# A nanobody on the helix and strands of aspartate 1-decarboxylase

The nanobody covered a patch of aspartate 1-decarboxylase made of a short helix, the loop after it and several neighbouring strands. The helix presented a methionine next to a pair of aspartates. Every structure and every effect on binding here was computed with a predictive model, and none was measured.

Target: MQCTMLKAKLHQARVTHAELEYEGSCAIDGDLMDMAGILEYEQIQIYNIDNGERFETYAIRGEAGSKIISVNGAAAHKAQPGDRVIICAYANYTSAELINFKPSLIYMAEGNEVKGTSNAIPVQVA

Starting nanobody: DVQLVESGGGLVQAGGSLRLSCAASGFTFSKTMMYWGRQAPGKGREWVSGIGSGGGFKAYASSVKGRFTISRDNAKNTLYLQMNNLKPEDTALYYCAKIDAAKGNQWYWGQGTQVTVSS

Modelled complex:
Amino acid sequence: MQCTMLKAKLHQARVTHAELEYEGSCAIDGDLMDMAGILEYEQIQIYNIDNGERFETYAIRGEAGSKIISVNGAAAHKAQPGDRVIICAYANYTSAELINFKPSLIYMAEGNEVKGTSNAIPVQVA
Amino acid sequence: DVQLVESGGGLVQAGGSLRLSCAASGFTFSKTMMYWGRQAPGKGREWVSGIGSGGGFKAYASSVKGRFTISRDNAKNTLYLQMNNLKPEDTALYYCAKIDAAKGNQWYWGQGTQVTVSS
Repeated sequence: MQCTMLKAKLHQARVTHAELEYEGSCAIDGDLMDMAGILEYEQIQIYNIDNGERFETYAIRGEAGSKIISVNGAAAHKAQPGDRVIICAYANYTSAELINFKPSLIYMAEGNEVKGTSNAIPVQVA
Repeated sequence: DVQLVESGGGLVQAGGSLRLSCAASGFTFSKTMMYWGRQAPGKGREWVSGIGSGGGFKAYASSVKGRFTISRDNAKNTLYLQMNNLKPEDTALYYCAKIDAAKGNQWYWGQGTQVTVSS
């Protein structure tokens, strides 16, 4: 059996750019992608807190340390700089993988700084 | 096989310092984001700090910011945590950890090293 699970979440990240002319994707600071465990080209879901839009795209690795969150292409109609978004990656897990499954939940502060995680470090399972 | 081996824990008085080390093997350390976490008796696990693969990106839990410093030596495949101005509430088993994004964020962690801060 396989289940689709929330693998990673960047909670309340700020959109820094909305680039209609760029190829459709979401560029994310490479350090944030690494912290969340999001691979380049991985499918992500984006939920816009400020306007209620929900859309999916794929992640492109942005310059590490830049704090960039750029919504590109047609999806730029669904977000603008300054909007707060929740960026989620989902993955399919086998029963064996689920035994020790924990989501990577990254909580963002102003300037797309990381203020904390919610049990992103492995939790002991009996 | 991924192995993470922590060392440098011990008993220290409040206000003191300790430096933890984590020796890593079985993966490309220089391309891997690394973490420190801790678990106090009777409490859940707590993220402490993270460091990007190149050592430039660093993040800290609010409870340790300004007192703890994460660092890495990619030539020695070693992760460090310098803990200054230790408090009794820092008493915990300290773990280094990594995730493997290519394996659906499978976590790997060490056995941990005990830090005990007496008042």

Residues are numbered sequentially along each chain, not by an antibody scheme. Each mutant was made from, and compared with, the best design so far, called the template.

## The target helix and its margins

The first mutant was Y35S/F57N. Binder Y35, in CDR1, had rested against target M35 and hydrogen-bonded to its backbone, while F57, in CDR2, had covered target D31 and M35. As I read the prediction, the pair was a loss for binding. The mutant could not be placed reliably, perhaps because small polar side chains made poor partners for a hydrophobic methionine.

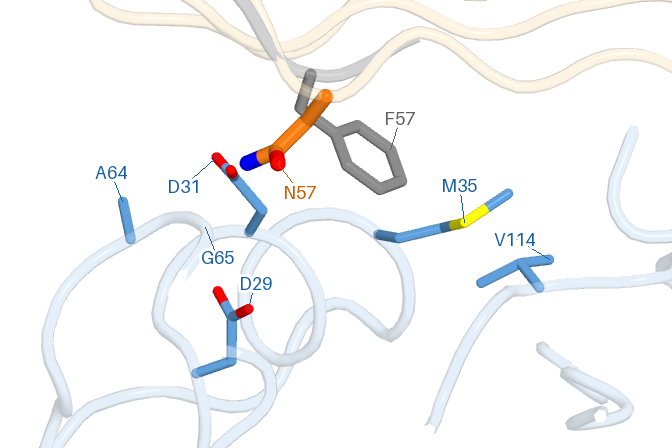
F57N laid onto the template's pose, with the old side chain gray, the new one orange, and target residues including D31, M35 and V114 blue. Each close-up shows one of several predicted models, with close polar atoms joined by dashes; the text goes by what most predictions agree on, which may be fewer bonds.

N105D changed a CDR3 asparagine that had touched target K7 and G37 and hydrogen-bonded to target S104 and the backbone of A36. It was likely a large setback for binding, and no trustworthy complex emerged. Aspartate has nearly the shape of asparagine, but it is charged and its side chain cannot donate a hydrogen bond, which probably mattered here.

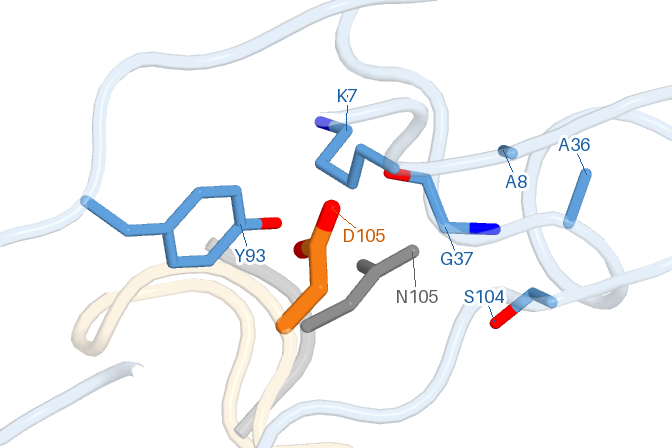
N105D laid onto the template's pose, near target K7, A36, G37 and S104.

I99L altered a CDR3 residue that had only grazed target D34 through G37 and S104. I logged predicted affinity as improved, and the mutant became the template. Leucine brushed the same residues, so the contacts did not explain the gain.

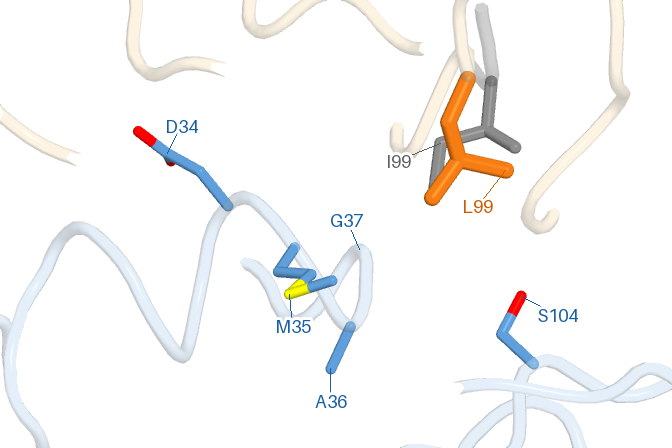
I99L beside target D34 through G37 and S104.

Y35A/F57A removed both binder rings from target M35, along with the tyrosine hydroxyl that had bonded to its backbone. As for this pair, modelled binding was about unaffected, and the template stayed. Binder A35 made no steady contact, while A57 still reached target M35. The nanobody shifted: its M33 left target D31 and D34, its W47 left target M35, and its S53 gained hydrogen bonds to both aspartates. Those bonds may have offset the losses. The rings were thus replaceable, which suggested that the earlier serine and asparagine had cost something through their polarity.

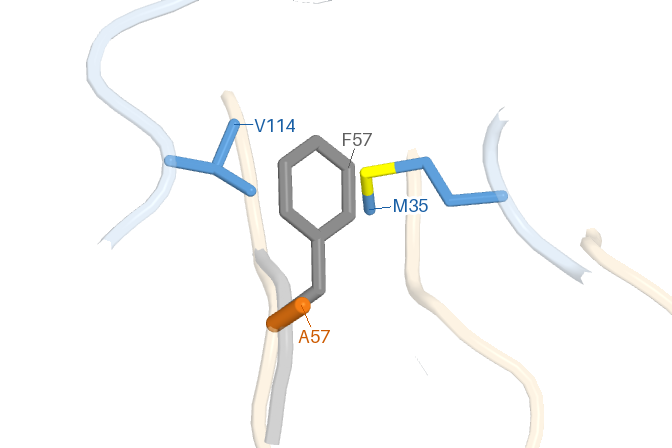
F57A near target M35 and V114, with the old binder laid onto the new pose.

## CDR3 between the helix end and the strands

L99P replaced the leucine that had skimmed target D34 through G37 and S104. Predicted binding after the change was far weaker, and the model found no dependable placement. Proline restricts the backbone and lacks an amide hydrogen, so it may have distorted the base of CDR3.

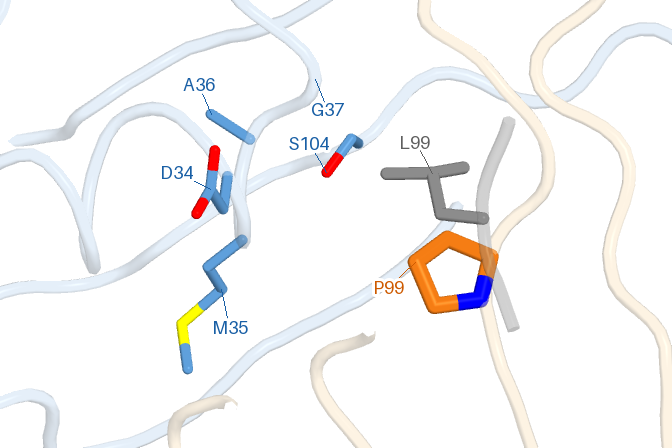
L99P beside target D34 through G37 and S104.

L99R/A101N changed the same lightly contacting leucine together with binder A101, which had sat against target G37 and L39. Note on this pair: it greatly weakened computed affinity. The binding geometry was uncertain. A long charged side chain and a polar amide may have fitted poorly at the helix end, but neither change was tested alone.

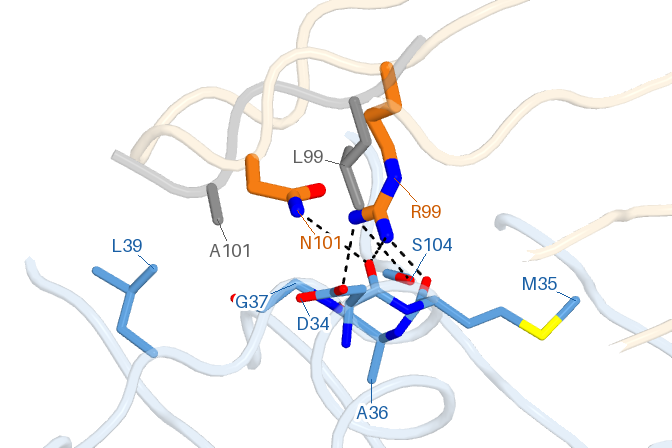
L99R/A101N near target D34 through G37, L39 and S104.

N105Q lengthened the side chain that had lain against target K7 and G37 and bonded to A36 and S104. To my eye, the prediction showed a heavy loss for binding, with no credible arrangement of the complex. Glutamine kept the amide, so the position seemed to need a particular reach as well.

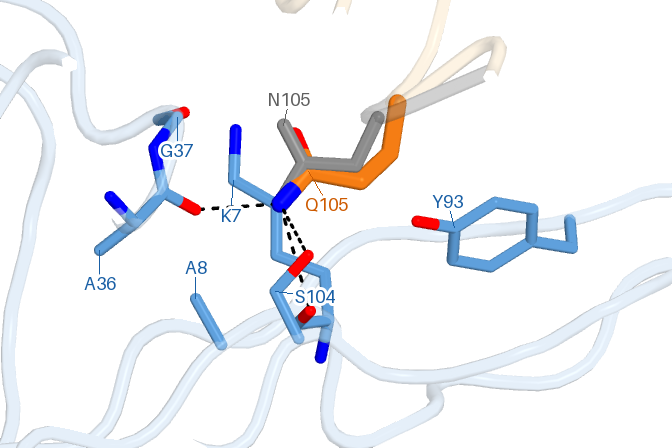
N105Q among target K7, A36, G37, Y93 and S104.

G104I/N105D paired the aspartate with a change at binder G104, whose backbone had hydrogen-bonded to target Y93. This was likely a major setback, and the nanobody had no well-defined position. Isoleucine may have strained a turn suited to glycine, but N105D had already been damaging alone, so the cost of G104I remained unknown.

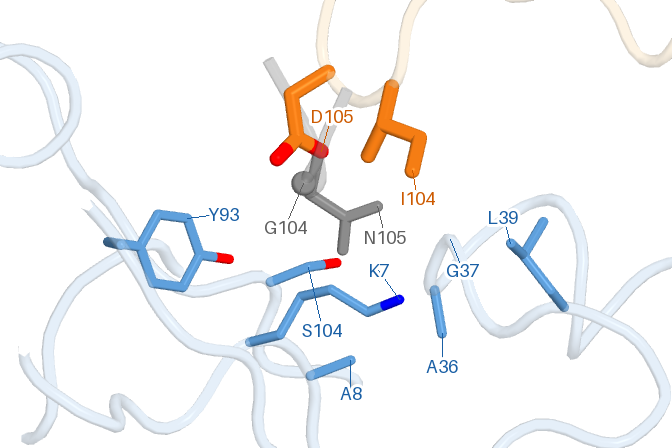
G104I/N105D near target K7, A36, L39, Y93 and S104.

A101F/N105S put a ring where alanine had met target G37 and L39, and shortened the residue that had bonded to target A36 and S104. Expected affinity went down in my notes as much worse. No reliable contacts could be read. Crowding by phenylalanine, the short reach of serine, or both could have been responsible.

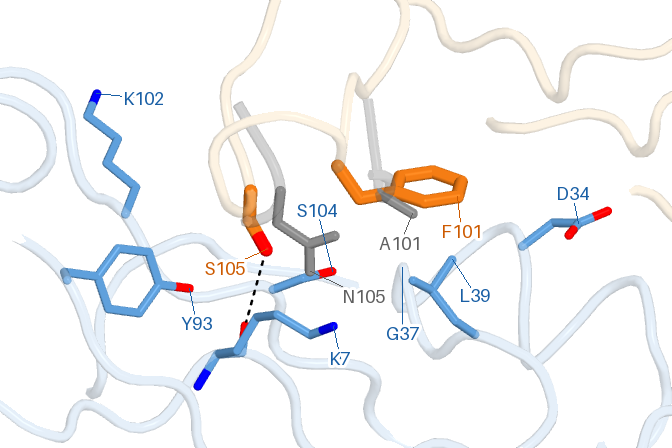
A101F/N105S near target K7, G37, L39 and S104.

N105D then came up alone again, now on the L99 template, replacing the amide that had bonded to target A36 and S104. In this case, modelled binding suffered severely, and the complex was again unresolved. The preference for a neutral amide apparently held with either isoleucine or leucine at binder position 99.

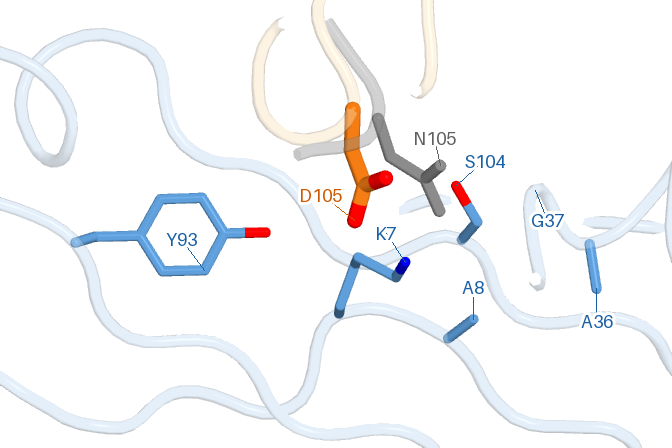
N105D laid onto the L99 template's pose, near target K7, A36, G37 and S104.

## CDR1 and the neighbouring loops

M33F changed the binder's CDR1 methionine, which had lain across target D31, D34 and M35. Computed binding after M33F was stronger, and this became the template. The ring kept target D34 and M35 but not D31, and binder F57 gained target L32.

CDR3 also rearranged. Binder N105 reached target F101 and traded its bond to the backbone of target A36 for one to that of K102. Binder A101 lost target L39, and binder G104 lost its bond to target Y93. A rigid, flat ring may have covered the helix better than a flexible methionine, although the rearrangement could also have contributed.

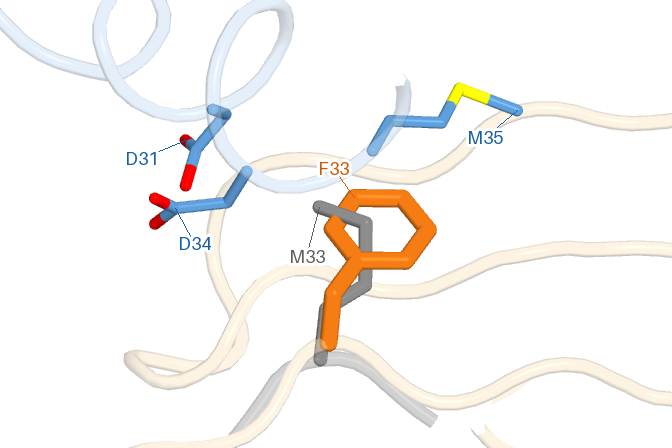
M33F against target D31, D34 and M35.

F33N exchanged that ring, seated on target D34 and M35, for a small amide. My note on F33N was that it sharply weakened predicted affinity. The model could not settle on a complex, probably because asparagine offered target M35 much less hydrophobic surface than either phenylalanine or methionine had.

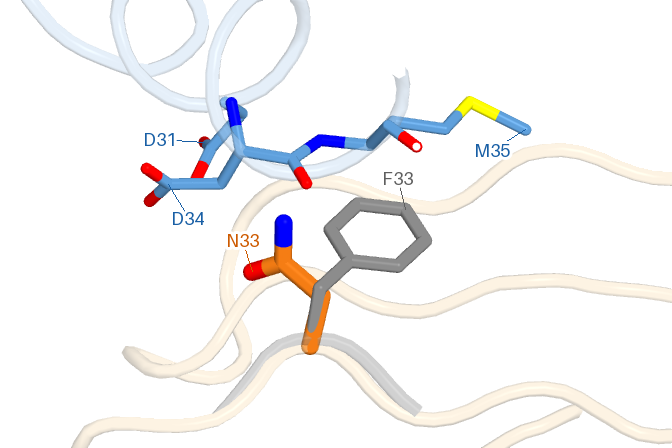
F33N laid onto the template's pose, beside target D31, D34 and M35.

G56T/L99I changed a CDR2 glycine with no lasting target contact and restored isoleucine where leucine had lightly met target M35, A36, G37 and S104. The way I saw it, this was a predicted gain for binding, and it became the template. Binder T56 made no steady contact either, and I99 only brushed target D34 through G37. CDR3 recovered its earlier contacts with target L39, Y93 and the A36 backbone, giving up those with target F101 and K102.

Neither change could be credited alone. Leucine had been favored earlier, so either the preference at 99 depended on its surroundings, now including binder F33, or threonine helped enough to outweigh the reversal.

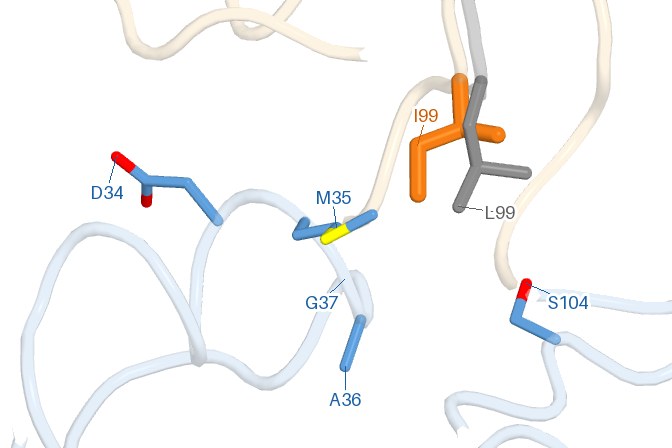
L99I beside target D34 through G37 and S104.

F33R/S53L replaced the ring over target D34 and M35 and a CDR2 serine that had just reached target D31. It was likely a severe setback, and no convincing docking was found. The nearby aspartates might have suited arginine, but lost hydrophobic cover or crowding by leucine may have counted for more.

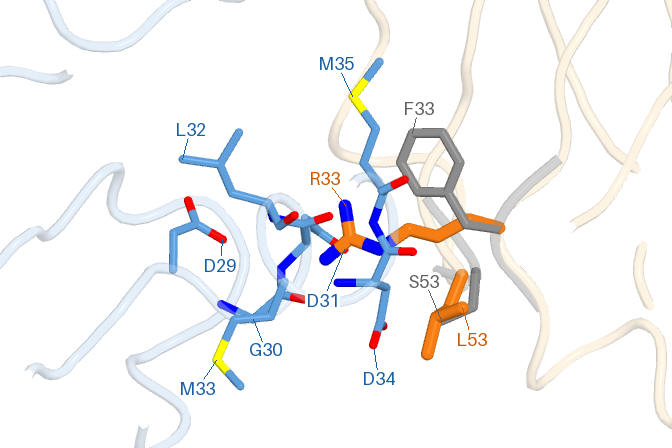
F33R/S53L laid onto the template's pose, along target D29 through M35.

A101I enlarged the binder alanine that had touched target G37 and L39. I logged predicted affinity as worsened. Isoleucine kept both contacts, but binder N105 lost its hydrogen bond to target S104, suggesting that the added bulk had nudged the loop.

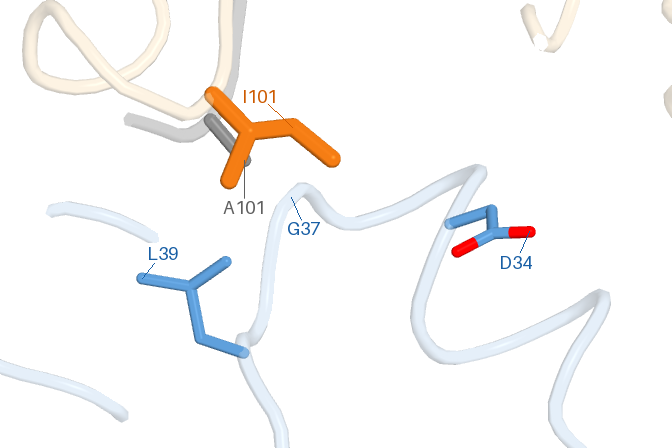
A101I near target D34, G37 and L39.

## The interface as a whole

The best design was the template left by G56T/L99I, which differed from the start by M33F/G56T. It was predicted to bind far better than the start, with a confidently modelled interface.

Best nanobody: DVQLVESGGGLVQAGGSLRLSCAASGFTFSKTFMYWGRQAPGKGREWVSGIGSGGTFKAYASSVKGRFTISRDNAKNTLYLQMNNLKPEDTALYYCAKIDAAKGNQWYWGQGTQVTVSS

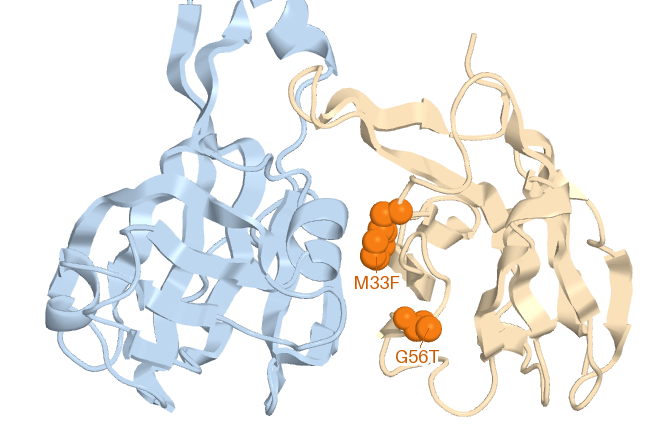
The whole final complex, with the target pale blue, the binder pale orange and the M33F/G56T side chains as orange spheres.

The predictions favored hydrophobic cover for target M35, supplied by binder F33, Y35, W47 and F57, with W47 and A59 extending onto the target strand at V114, G116 and T117. Phenylalanine did best at binder position 33, and asparagine did very poorly. Binder positions 35 and 57 accepted a pair of alanines in a shifted pose, but not the polar pair tried.

In CDR3, the predictions favored asparagine at 105, with its short neutral amide near target A36 and S104, and a small alanine at 101 against target G37 and L39. Binder G104 supplied a backbone bond to target Y93, and position 99 accepted isoleucine or leucine. T56 in CDR2 belonged to the best design, though its own contribution was never isolated. The changes to avoid were a charged or longer side chain at 105, bulk at 101, proline at 99 and, on the weaker evidence of paired changes, arginine at 33 or 99.